Mutating an antibody Fv against the UPF0102 protein AUH29_15655

The target was AUH29_15655, a UPF0102 family protein from a bacterial candidate phylum. Its site combined a helical stretch rich in basic residues with neighbouring loops and strands. All structures and binding changes described here came from computation, and none was observed experimentally.

Target sequence: MDERRSADRRRSVGQAAEEAAARCLERAGLTVVARNVRLPEGEIDLVCRQRDLVVFVEVKCRRADWGEAPAAAVSWRKQRRLVRLAQHYLKWKRLETARCRFDVVAVTLDAQGGSHVRHIPAAFDASGIA

Starting Fv: VH: EVQLVESGGGLVQPGGSLRLSCAASGFNIEYYDMSWVRQAPGKGLEWVANIEGGDDSTYYLDSLKGRFTISRDNAKNSLYLQMNSLRAEDTAVYYCARAPSLFVEEEIPWGQGTLVTVSS VL: DIQMTQSPSSLSASVGDRVTITCRASQGIYSFLAWYQQKPGKAPKLLLYAASKLQSGVPSRFSGSGSGTDFTLTISSLQPEDFATYYCQQAWSDTETFGQGTKVEIK

In silico complex, binder last:
């Protein structure tokens, strides 16, 4: 029985995976404006902008030797946490009327320091969350 | 290939205890959110409990808190439901299931169910 | 807890009919809603998630729409294998409540 701060749980993202994700997002035309945004409910991995669109990004990382792809799986509880964090961020930054989008970046790291990056734009819909 | 198999159901008297097991194969249970869902005879589905993948955070139907405990043994690739202080209204088929997630292309597995009957 | 109210509770339909089932949430859940199909004696099967996204292997005659509080499952042309009970489930709150079900029977 743990009433622990599940809404405050921080998602752990490796520095290499996050940097690979940021480069991928910038090649896709997004500007990374914030990283590892810590809020009472938890952490947002990356926040990006594209004109007046605010994009909230979850970075999922695996090492190549973990077998199939936990990095690609984002449960609806994790999606819900990101939506709640985004609501807090939008109020904090006074962006309640901004359009927003939720993206996932799956990063697979190999033993040689290389990375494979899969960007999934608009991975889930939470329109009108302000 | 991906499969969940429940066991441990049976007849138990009110106030008794029972532990349900769910053996997973074809995927690593550690990385997925897992659920127990029950269905009383002739009734609809009722969510019971969830345990998060990677982080063992647990969630319960409010009326079951304190009586039921969901847990996972990653070494055995198995999910459990410990049920204490059982009541007649707990009589149901109990299913284990993998919660839906993005980017998994195979069918989301549910077990076949195991019947728990609470009767004197 | 968020209550999920389905309607109708049951319906009778013929092969080829268009069938519509609704689900209403007691508060906004955005698109955090799933639809399941259950046949007698079998475990439920996920049809749609995120209100409208079709699970792999599910025929395209199934579709979903809605966000917020009002959601619809549509079967565009009912087939013999579609006679079953259908459930919605919200996943927005910590308690993941189901609707009470809609039984679709052959006329």
């Amino acid at each position: 029985m743990d009433e622990r701060r599940s809404a405050d749980r921080r998602r752990s993202v490796g520095q290499a995976a996050e940097e690979a994700a940021a480069r991928c997002l910038e090649r896709a035309g997004l500007t990374v404006v914030a990283r590892n945004v810590r809020l009472p409910e938890g952490e947002i991995d990356l926040v990006c902008r594209q004109r007046d669109l605010v994009v909230f990004v979850e970075v999922k990382c695996r090492r190549a030797d973990w077998g199939e792809a936990p990095a690609a799986a984002v449960s609806w509880r994790k999606q819900r946490r990101l939506v709640r964090l985004a609501q807090h961020y939008l109020k904090w930054k006074r962006l309640e009327t901004a359009r927003c989008r939720f993206d996932v970046v799956a990063v697979t790291l190999d033993a040689q320091g290389g990375s494979h990056v899969r960007h999934i734009p608009a991975a889930f819909d939470a329109s009108g969350i302000a | 290939e991906v499969q969940l198999v429940e066991s441990g159901g049976g007849l138990v008297q009110p106030g008794g205890s029972l532990r349900l097991s769910c053996a997973a194969s074809g995927f690593n249970i550690e990385y997925y959110d897992m659920s127990w869902v029950r269905q009383a005879p002739g009734k609809g589905l009722e969510w019971v409990a969830n345990i998060e993948g990677g982080d063992d955070s647990t969630y319960y139907l409010d009326s079951l808190k304190g009586r039921f405990t969901i847990s996972r043994d990653n070494a055995k690739n198995s999910l459990y439901l410990q049920m204490n202080s059982l009541r007649a209204e707990d009589t149901a088929v109990y299913y284990c299931a993998r919660a839906p997630s993005l980017f998994v292309e195979e069918e989301i597995p549910w077990g076949q169910g195991t019947l728990v009957t609470v009767s004197s | 807890d968020i209550q999920m109210t389905q309607s109708p509770s049951s319906l009778s339909a013929s092969v080829g009919d268009r069938v519509t089932i609704t689900c209403r949430a007691s508060q906004g859940i955005y698109s955090f809603l799933a639809w399941y199909q259950q046949k007698p004696g079998k475990a439920p099967k996920l049809l749609l998630y995120a209100a409208s996204k079709l699970q792999s292997g599910v025929p395209s005659r199934f579709s979903g729409s809605g966000s917020g509080t009002d959601f619809t499952l549509t079967i565009s042309s009912l087939q013999p294998e579609d006679f079953a009970t259908y459930y919605c489930q919200q996943a927005w709150s910590d308690t993941e409540t189901f609707g009470q079900g809609t039984k679709v029977e052959i006329k």

Numbering runs sequentially along each chain, without an antibody scheme. Binder residues are marked VH or VL, and unmarked residues belong to the target. Each design was built on the incumbent, the best design at that point, and compared with it.

Design 1. The mutations were VH Y31G + P100I + S101T and VL Y30F. VH Tyr31 had no stable contact, VH Pro100 lay against Trp76, and VH Ser101 grazed Ala73, Val74 and Ser75. VL Tyr30 hydrogen-bonded to Gln87 and rested on Ile129. The design was predicted to roughly match the incumbent, so the starting Fv stayed. VH Ile100 added a backbone hydrogen bond to Trp76 and VH Thr101 sat closer to the target, while VL Phe30 gave up the Gln87 bond. Gains and losses may have cancelled.

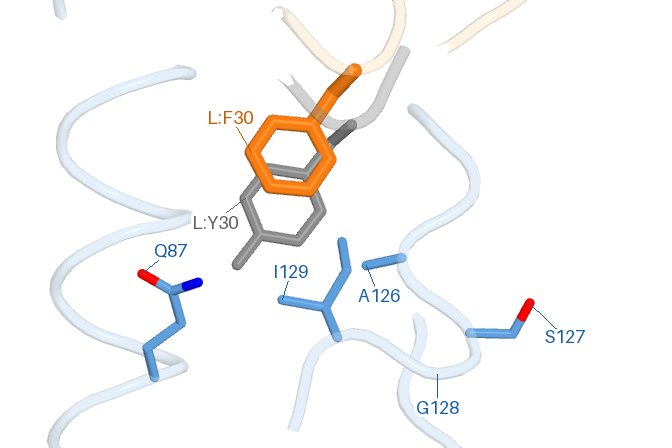
VL Y30F near Gln87 and Ile129, with the old side chain gray, the new one orange and target residues blue. Each close-up shows one of several predicted models, with close polar atoms joined by dashes; some don't hold up in repeat predictions, and the text doesn't count them.

Design 2. VH P100R + F103S came with VL S93Q. VH Pro100 touched Trp76, VH Phe103 filled a hydrophobic patch of Ala72, Val74, Val104, Ile120 and Ala123, and the VL Ser93 backbone bonded to Arg80. The predicted outcome against the incumbent was a large loss. The complex could not be modelled reliably. Serine probably left the patch unfilled, and arginine brought positive charge toward an already basic site.

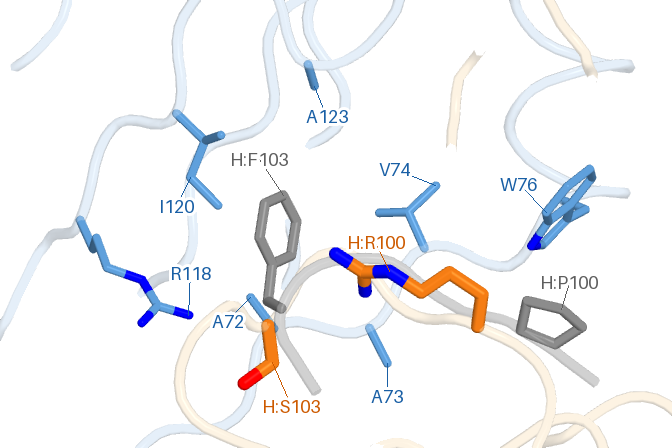
VH F103S + P100R with Val74, Trp76, Ile120 and Ala123.

Design 3. VH E106D accompanied VL Y30H + W92F + S93A. VH Glu106 had no lasting contact, and VL Tyr30 met Gln87 and Ile129. VL Trp92 covered Arg80, Val83 and Arg84, and its backbone, like that of VL Ser93, bonded to Arg80. Modelled binding was impaired. VL His30 only skimmed Ser127 and Gly128, VL Phe92 retained Arg80 alone, and VL Ala93 lost the backbone bond. The smaller rings apparently covered less of the target.

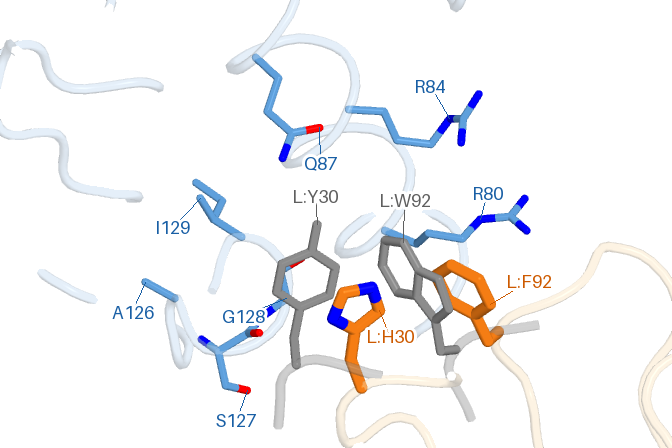
VL Y30H + W92F with Arg80, Arg84, Gln87 and Ile129.

Design 4. VH Y31S + F103Y changed one residue without a stable contact and another seated in the hydrophobic patch. For binding, the pair was computed to be about neutral, and it was not kept. VH Ser31 remained unengaged. VH Tyr103 kept Ile120 and exchanged the rest of the patch for contact and a hydrogen bond with Arg118, which may have compensated.

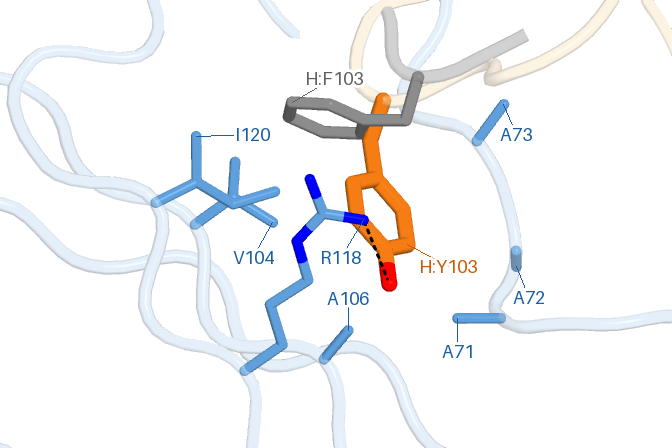
VH F103Y among Ala72, Val104, Arg118 and Ile120.

Design 5. VL Y30Q + A91Q + S93Q replaced residues touching Gln87 and Ile129, Trp76, and Arg80, respectively. The incumbent was predicted to remain the better binder. VL Gln91 still met Trp76 and VL Gln93 kept the backbone bond, but VL Gln30 made only glancing contacts. Losing the aromatic ring was a plausible cause, although a polar amide beside Trp76 could also have contributed.

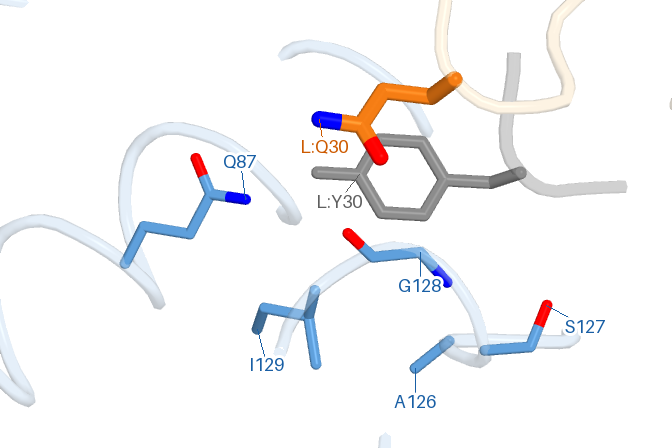
VL Y30Q near Gln87, Gly128 and Ile129.

Design 6. VH Y32K was combined with VL A34D + W92Y + E96F. VH Tyr32 brushed Glu68, VL Ala34 adjoined Trp76, VL Trp92 lay along the helix at Arg80, Val83 and Arg84, and VL Glu96 formed a salt bridge with Arg77. Relative to the incumbent, the computed result was a heavy loss. No trustworthy binding arrangement emerged. Removing the salt bridge and burying a carboxylate beside Trp76 were both possible causes.

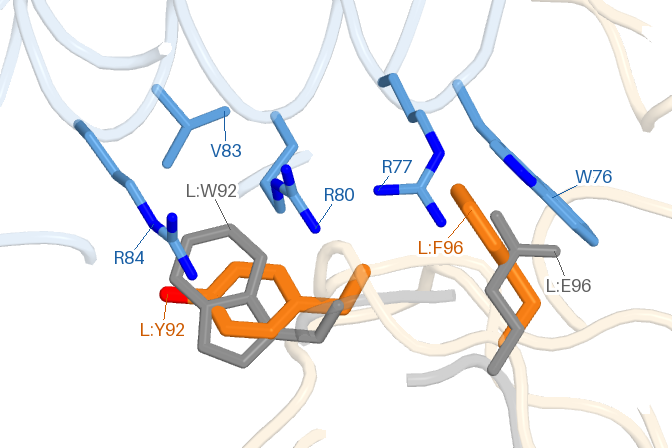
VL W92Y + E96F laid onto the earlier design's pose, with Trp76, Arg77, Arg80 and Arg84.

Design 7. This design carried VH E52W + D55Y and VL A34E. VH Glu52 touched Arg77 and paired with Arg81, VH Asp55 had no persistent partner, and VL Ala34 bordered Trp76. Predicted binding was severely impaired. The model could not place the Fv with confidence. As in design 6, a salt-bridging glutamate had been removed and an acid put beside Trp76, so the same explanations could apply.

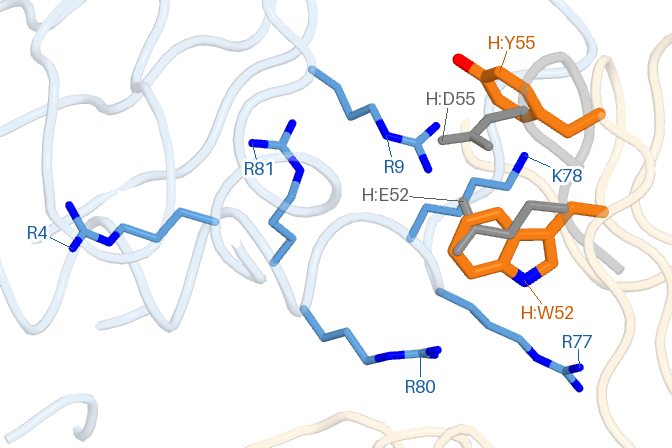
VH E52W + D55Y near Arg77, Lys78 and Arg81.

Design 8. VL Y30D + A91K + D94Y altered the contacts with Gln87 and Ile129, the contact with Trp76, and the salt bridges from VL Asp94 to Arg77 and Arg80. The set was predicted to be strongly detrimental to binding. Its docking was too uncertain to interpret. Removing an acid while adding lysine probably suited this arginine-rich surface poorly, and the ring at VL position 30 was gone as well.

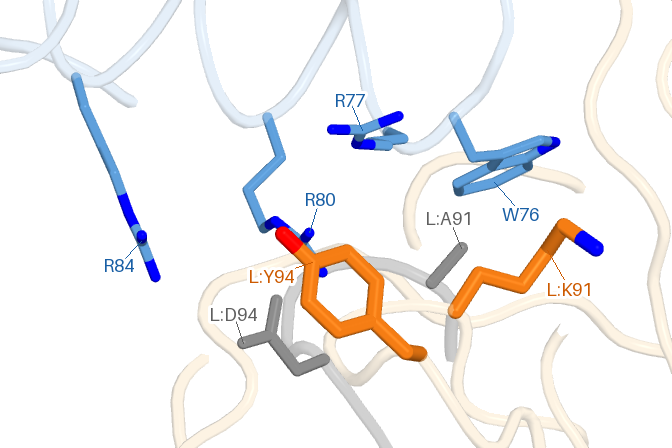
VL D94Y + A91K with Trp76, Arg77 and Arg80.

Design 9. VH Y31F + G53D + F103I joined VL A91L. VH Tyr31 was unengaged, VH Gly53 just reached Lys78, VH Phe103 occupied the hydrophobic patch, and VL Ala91 touched Trp76. The design was predicted to outperform the incumbent and replaced it. VH Phe31 met Trp66, VH Asp53 formed salt bridges with Lys60 and Lys78, and VL Leu91 offered Trp76 a larger nonpolar surface. VH Ile103 reached only Val74 and Val104. The new charge pairing was a likely benefit, but no mutation was tested alone.

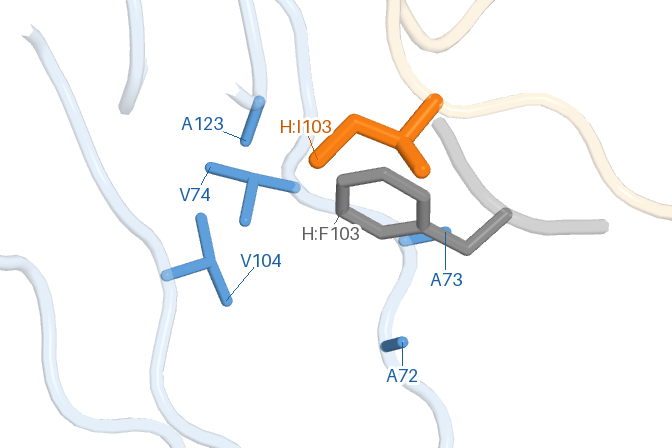
VH F103I with Val74, Val104 and Ala123, the old binder laid onto the new pose.

Design 10. Next came VH D53E + P100I. VH Asp53 paired with Lys60 and Lys78, while VH Pro100 now only grazed Ser75 and Trp76. The modelled outcome was a gain, and this became the incumbent. VH Glu53 kept both lysines, VH Ile100 lay against Trp76 and bonded to its backbone, and VH Leu102 gained contact with Val74. Unlike proline, isoleucine has a backbone NH to donate. That may have helped, although the same mutation brought no net gain among its companions in design 1.

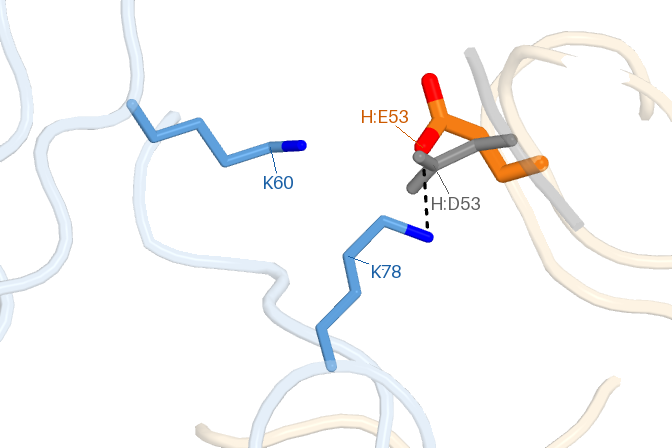
VH D53E with Lys60 and Lys78.

Design 11. VH E30R + I108V changed two residues without lasting contacts, and VL Y30F changed the partner of Gln87 and Ile129. Computed binding was essentially unchanged, so design 10 stayed. Neither new VH residue engaged the target. VL Phe30 lost the hydrogen bond but touched Val83, Ala126 and Ile129. Together with design 1, this suggested that the ring mattered more than its hydroxyl.

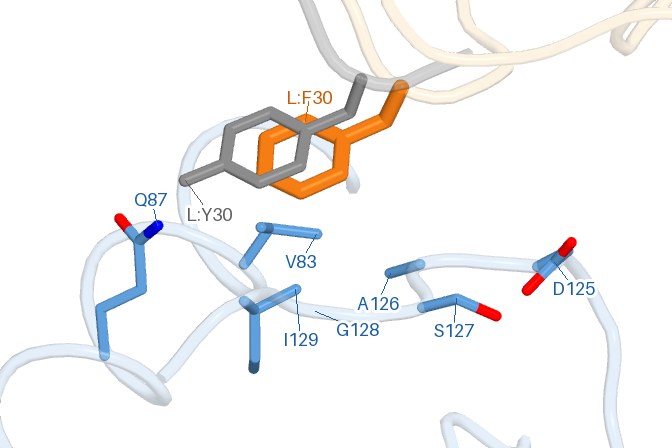
VL Y30F with Val83, Gln87, Ala126 and Ile129.

Design 12. The mutations were VH F27D + F31N and VL W92E. VH Phe27 skimmed Glu68, and VH Phe31 rested on Trp66 and Glu68. VL Trp92 covered Arg80, Val83 and Arg84, with backbone bonds to both arginines. The combination was predicted to be highly detrimental. VH Asp27 was unengaged, VH Asn31 shifted to Lys60 and Arg62, and VL Glu92 kept only a backbone bond to Arg80. Even beside arginines, an acid apparently could not replace the broad indole surface.

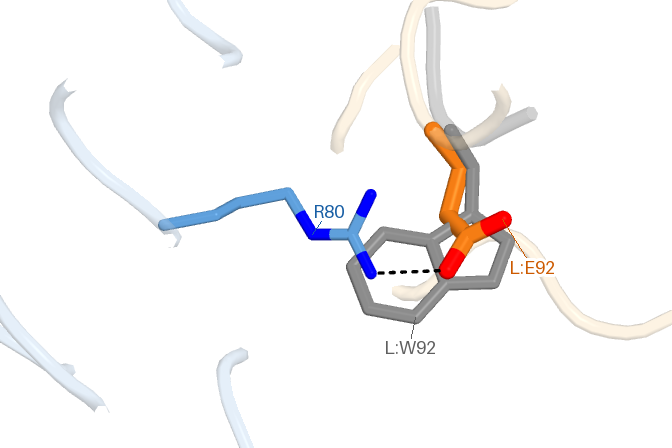
VL W92E beside Arg80, the old binder laid onto the new pose.

Design 13. VH S101M was paired with VL S31Y + W92Q. VH Ser101 touched Ala73, VL Ser31 brushed Asp125, and VL Trp92 spanned Arg80, Val83 and Arg84. The incumbent was expected to be the far better binder. VH Met101 extended to Val74 and Ser75, and VL Tyr31 bonded to Gln79 and the Asp125 backbone. However, VL Gln92 kept only its Arg80 backbone bond, and VL Tyr30 lost Gln87. The missing indole probably outweighed the additions.

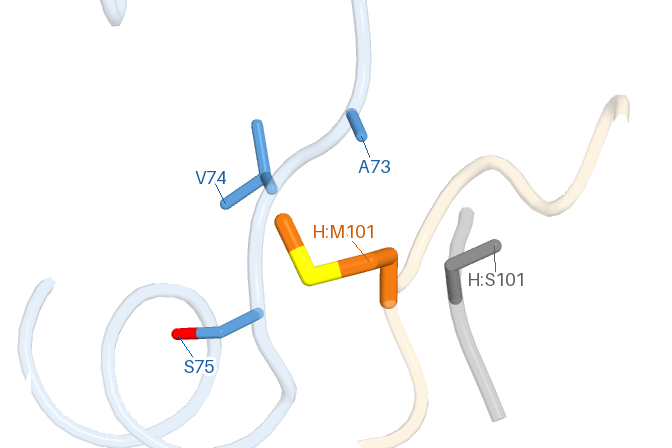
VH S101M alongside Ala73, Val74 and Ser75.

Design 14. VH Y32N + D33G came with VL L91I + E96I. VH Tyr32 grazed Glu68, and VH Asp33 hydrogen-bonded to Ser75 and paired with Lys78. VL Leu91 touched Trp76, and VL Glu96 paired with Arg77. Against the incumbent, the predicted result was a large loss. Both isoleucines met Trp76, but neither new VH residue held a contact, and VH Glu52 lost its bridge to Arg81. Extra nonpolar contact seemingly could not repay the lost charge pairing.

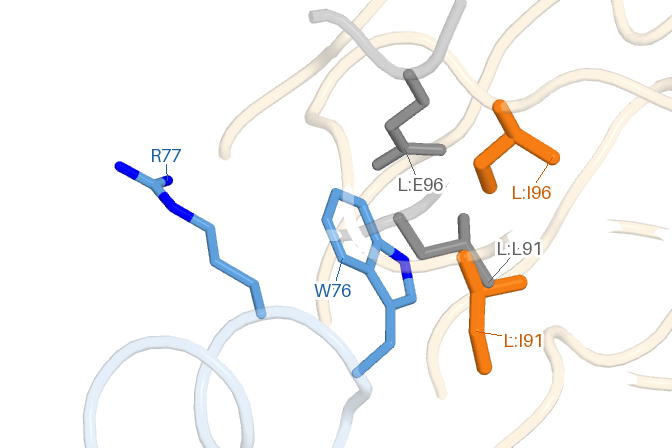
VL L91I + E96I with Trp76 and Arg77.

Design 15. VH D33Y and VL Y30T replaced the partner of Ser75 and Lys78 and the partner of Gln87 and Ile129. Modelled binding was greatly impaired. No dependable structure of the complex resulted. Tyrosine lacked the aspartate's charge and may have crowded the interface, while threonine lacked a ring, and the two effects could not be separated.

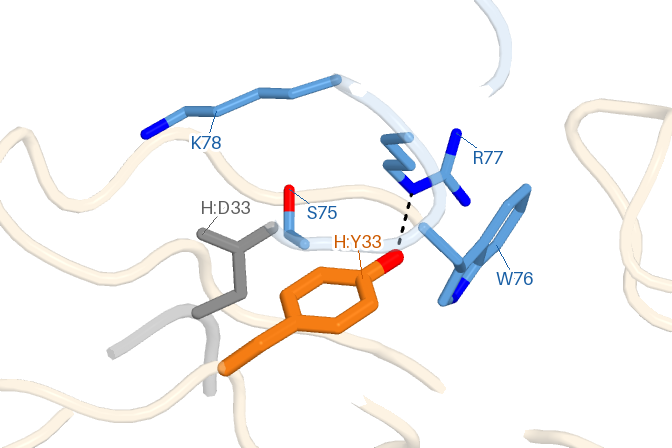
VH D33Y near Ser75, Trp76 and Lys78.

Design 16. VH N28S + I103F accompanied VL T95P. VH Asn28 touched Glu68 and made a backbone bond with it, VH Ile103 now contacted only Ile120, and VL Thr95 had no stable partner. The set was predicted to be beneficial and was kept. The restored VH Phe103 reached Ala72, Val104, Ile120 and Ala123, and VL Glu96 gained a bridge to Arg80, though some contacts elsewhere lapsed. Fuller occupation of the patch was a likely contributor. VH Ser28 and VL Pro95 held no target contact, so any effect of theirs was presumably indirect.

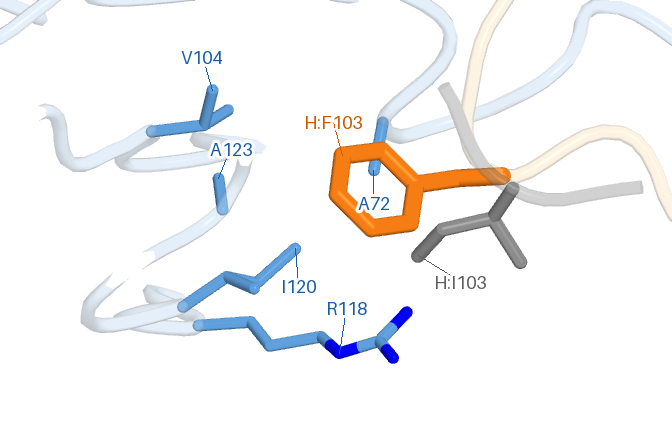
VH I103F among Ala72, Val104, Ile120 and Ala123.

Design 16 was the best overall and was predicted to bind far better than the starting Fv. It carried VH N28S + Y31F + G53E + P100I and VL A91L + T95P.

Final Fv: VH: EVQLVESGGGLVQPGGSLRLSCAASGFSIEFYDMSWVRQAPGKGLEWVANIEEGDDSTYYLDSLKGRFTISRDNAKNSLYLQMNSLRAEDTAVYYCARAISLFVEEEIPWGQGTLVTVSS VL: DIQMTQSPSSLSASVGDRVTITCRASQGIYSFLAWYQQKPGKAPKLLLYAASKLQSGVPSRFSGSGSGTDFTLTISSLQPEDFATYYCQQLWSDPETFGQGTKVEIK

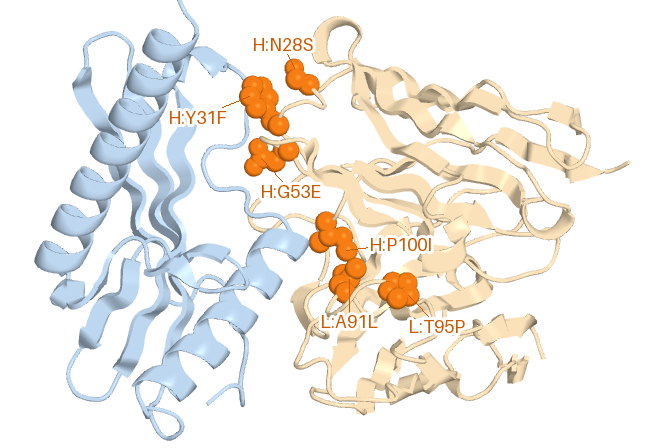
The whole final complex, with the target pale blue, the binder pale orange and side chains that differ from the start as orange spheres.

Although mutations always came in groups, the predictions favored a consistent pattern. Acids suited the basic face: VH Glu52 and Glu53 faced Lys60, Lys78 and Arg81, VL Asp94 and Glu96 faced Arg77 and Arg80, and VH Asp33 bonded to Ser75. Trp76 favored nonpolar neighbours such as VH Ile100 and VL Leu91. The patch around Val104 and Ile120 favored a large hydrophobic residue, with VH Phe103 covering it most fully. Aromatic rings suited VL position 30 beside Ile129 and, less critically, VH position 31 beside Trp66, while VL position 92 favored tryptophan over every substitute tried.

The predictions argued against placing charges beside Trp76, removing the salt-bridging acids, replacing VL Trp92, or putting small or polar residues in place of VL Tyr30 and VH Phe103.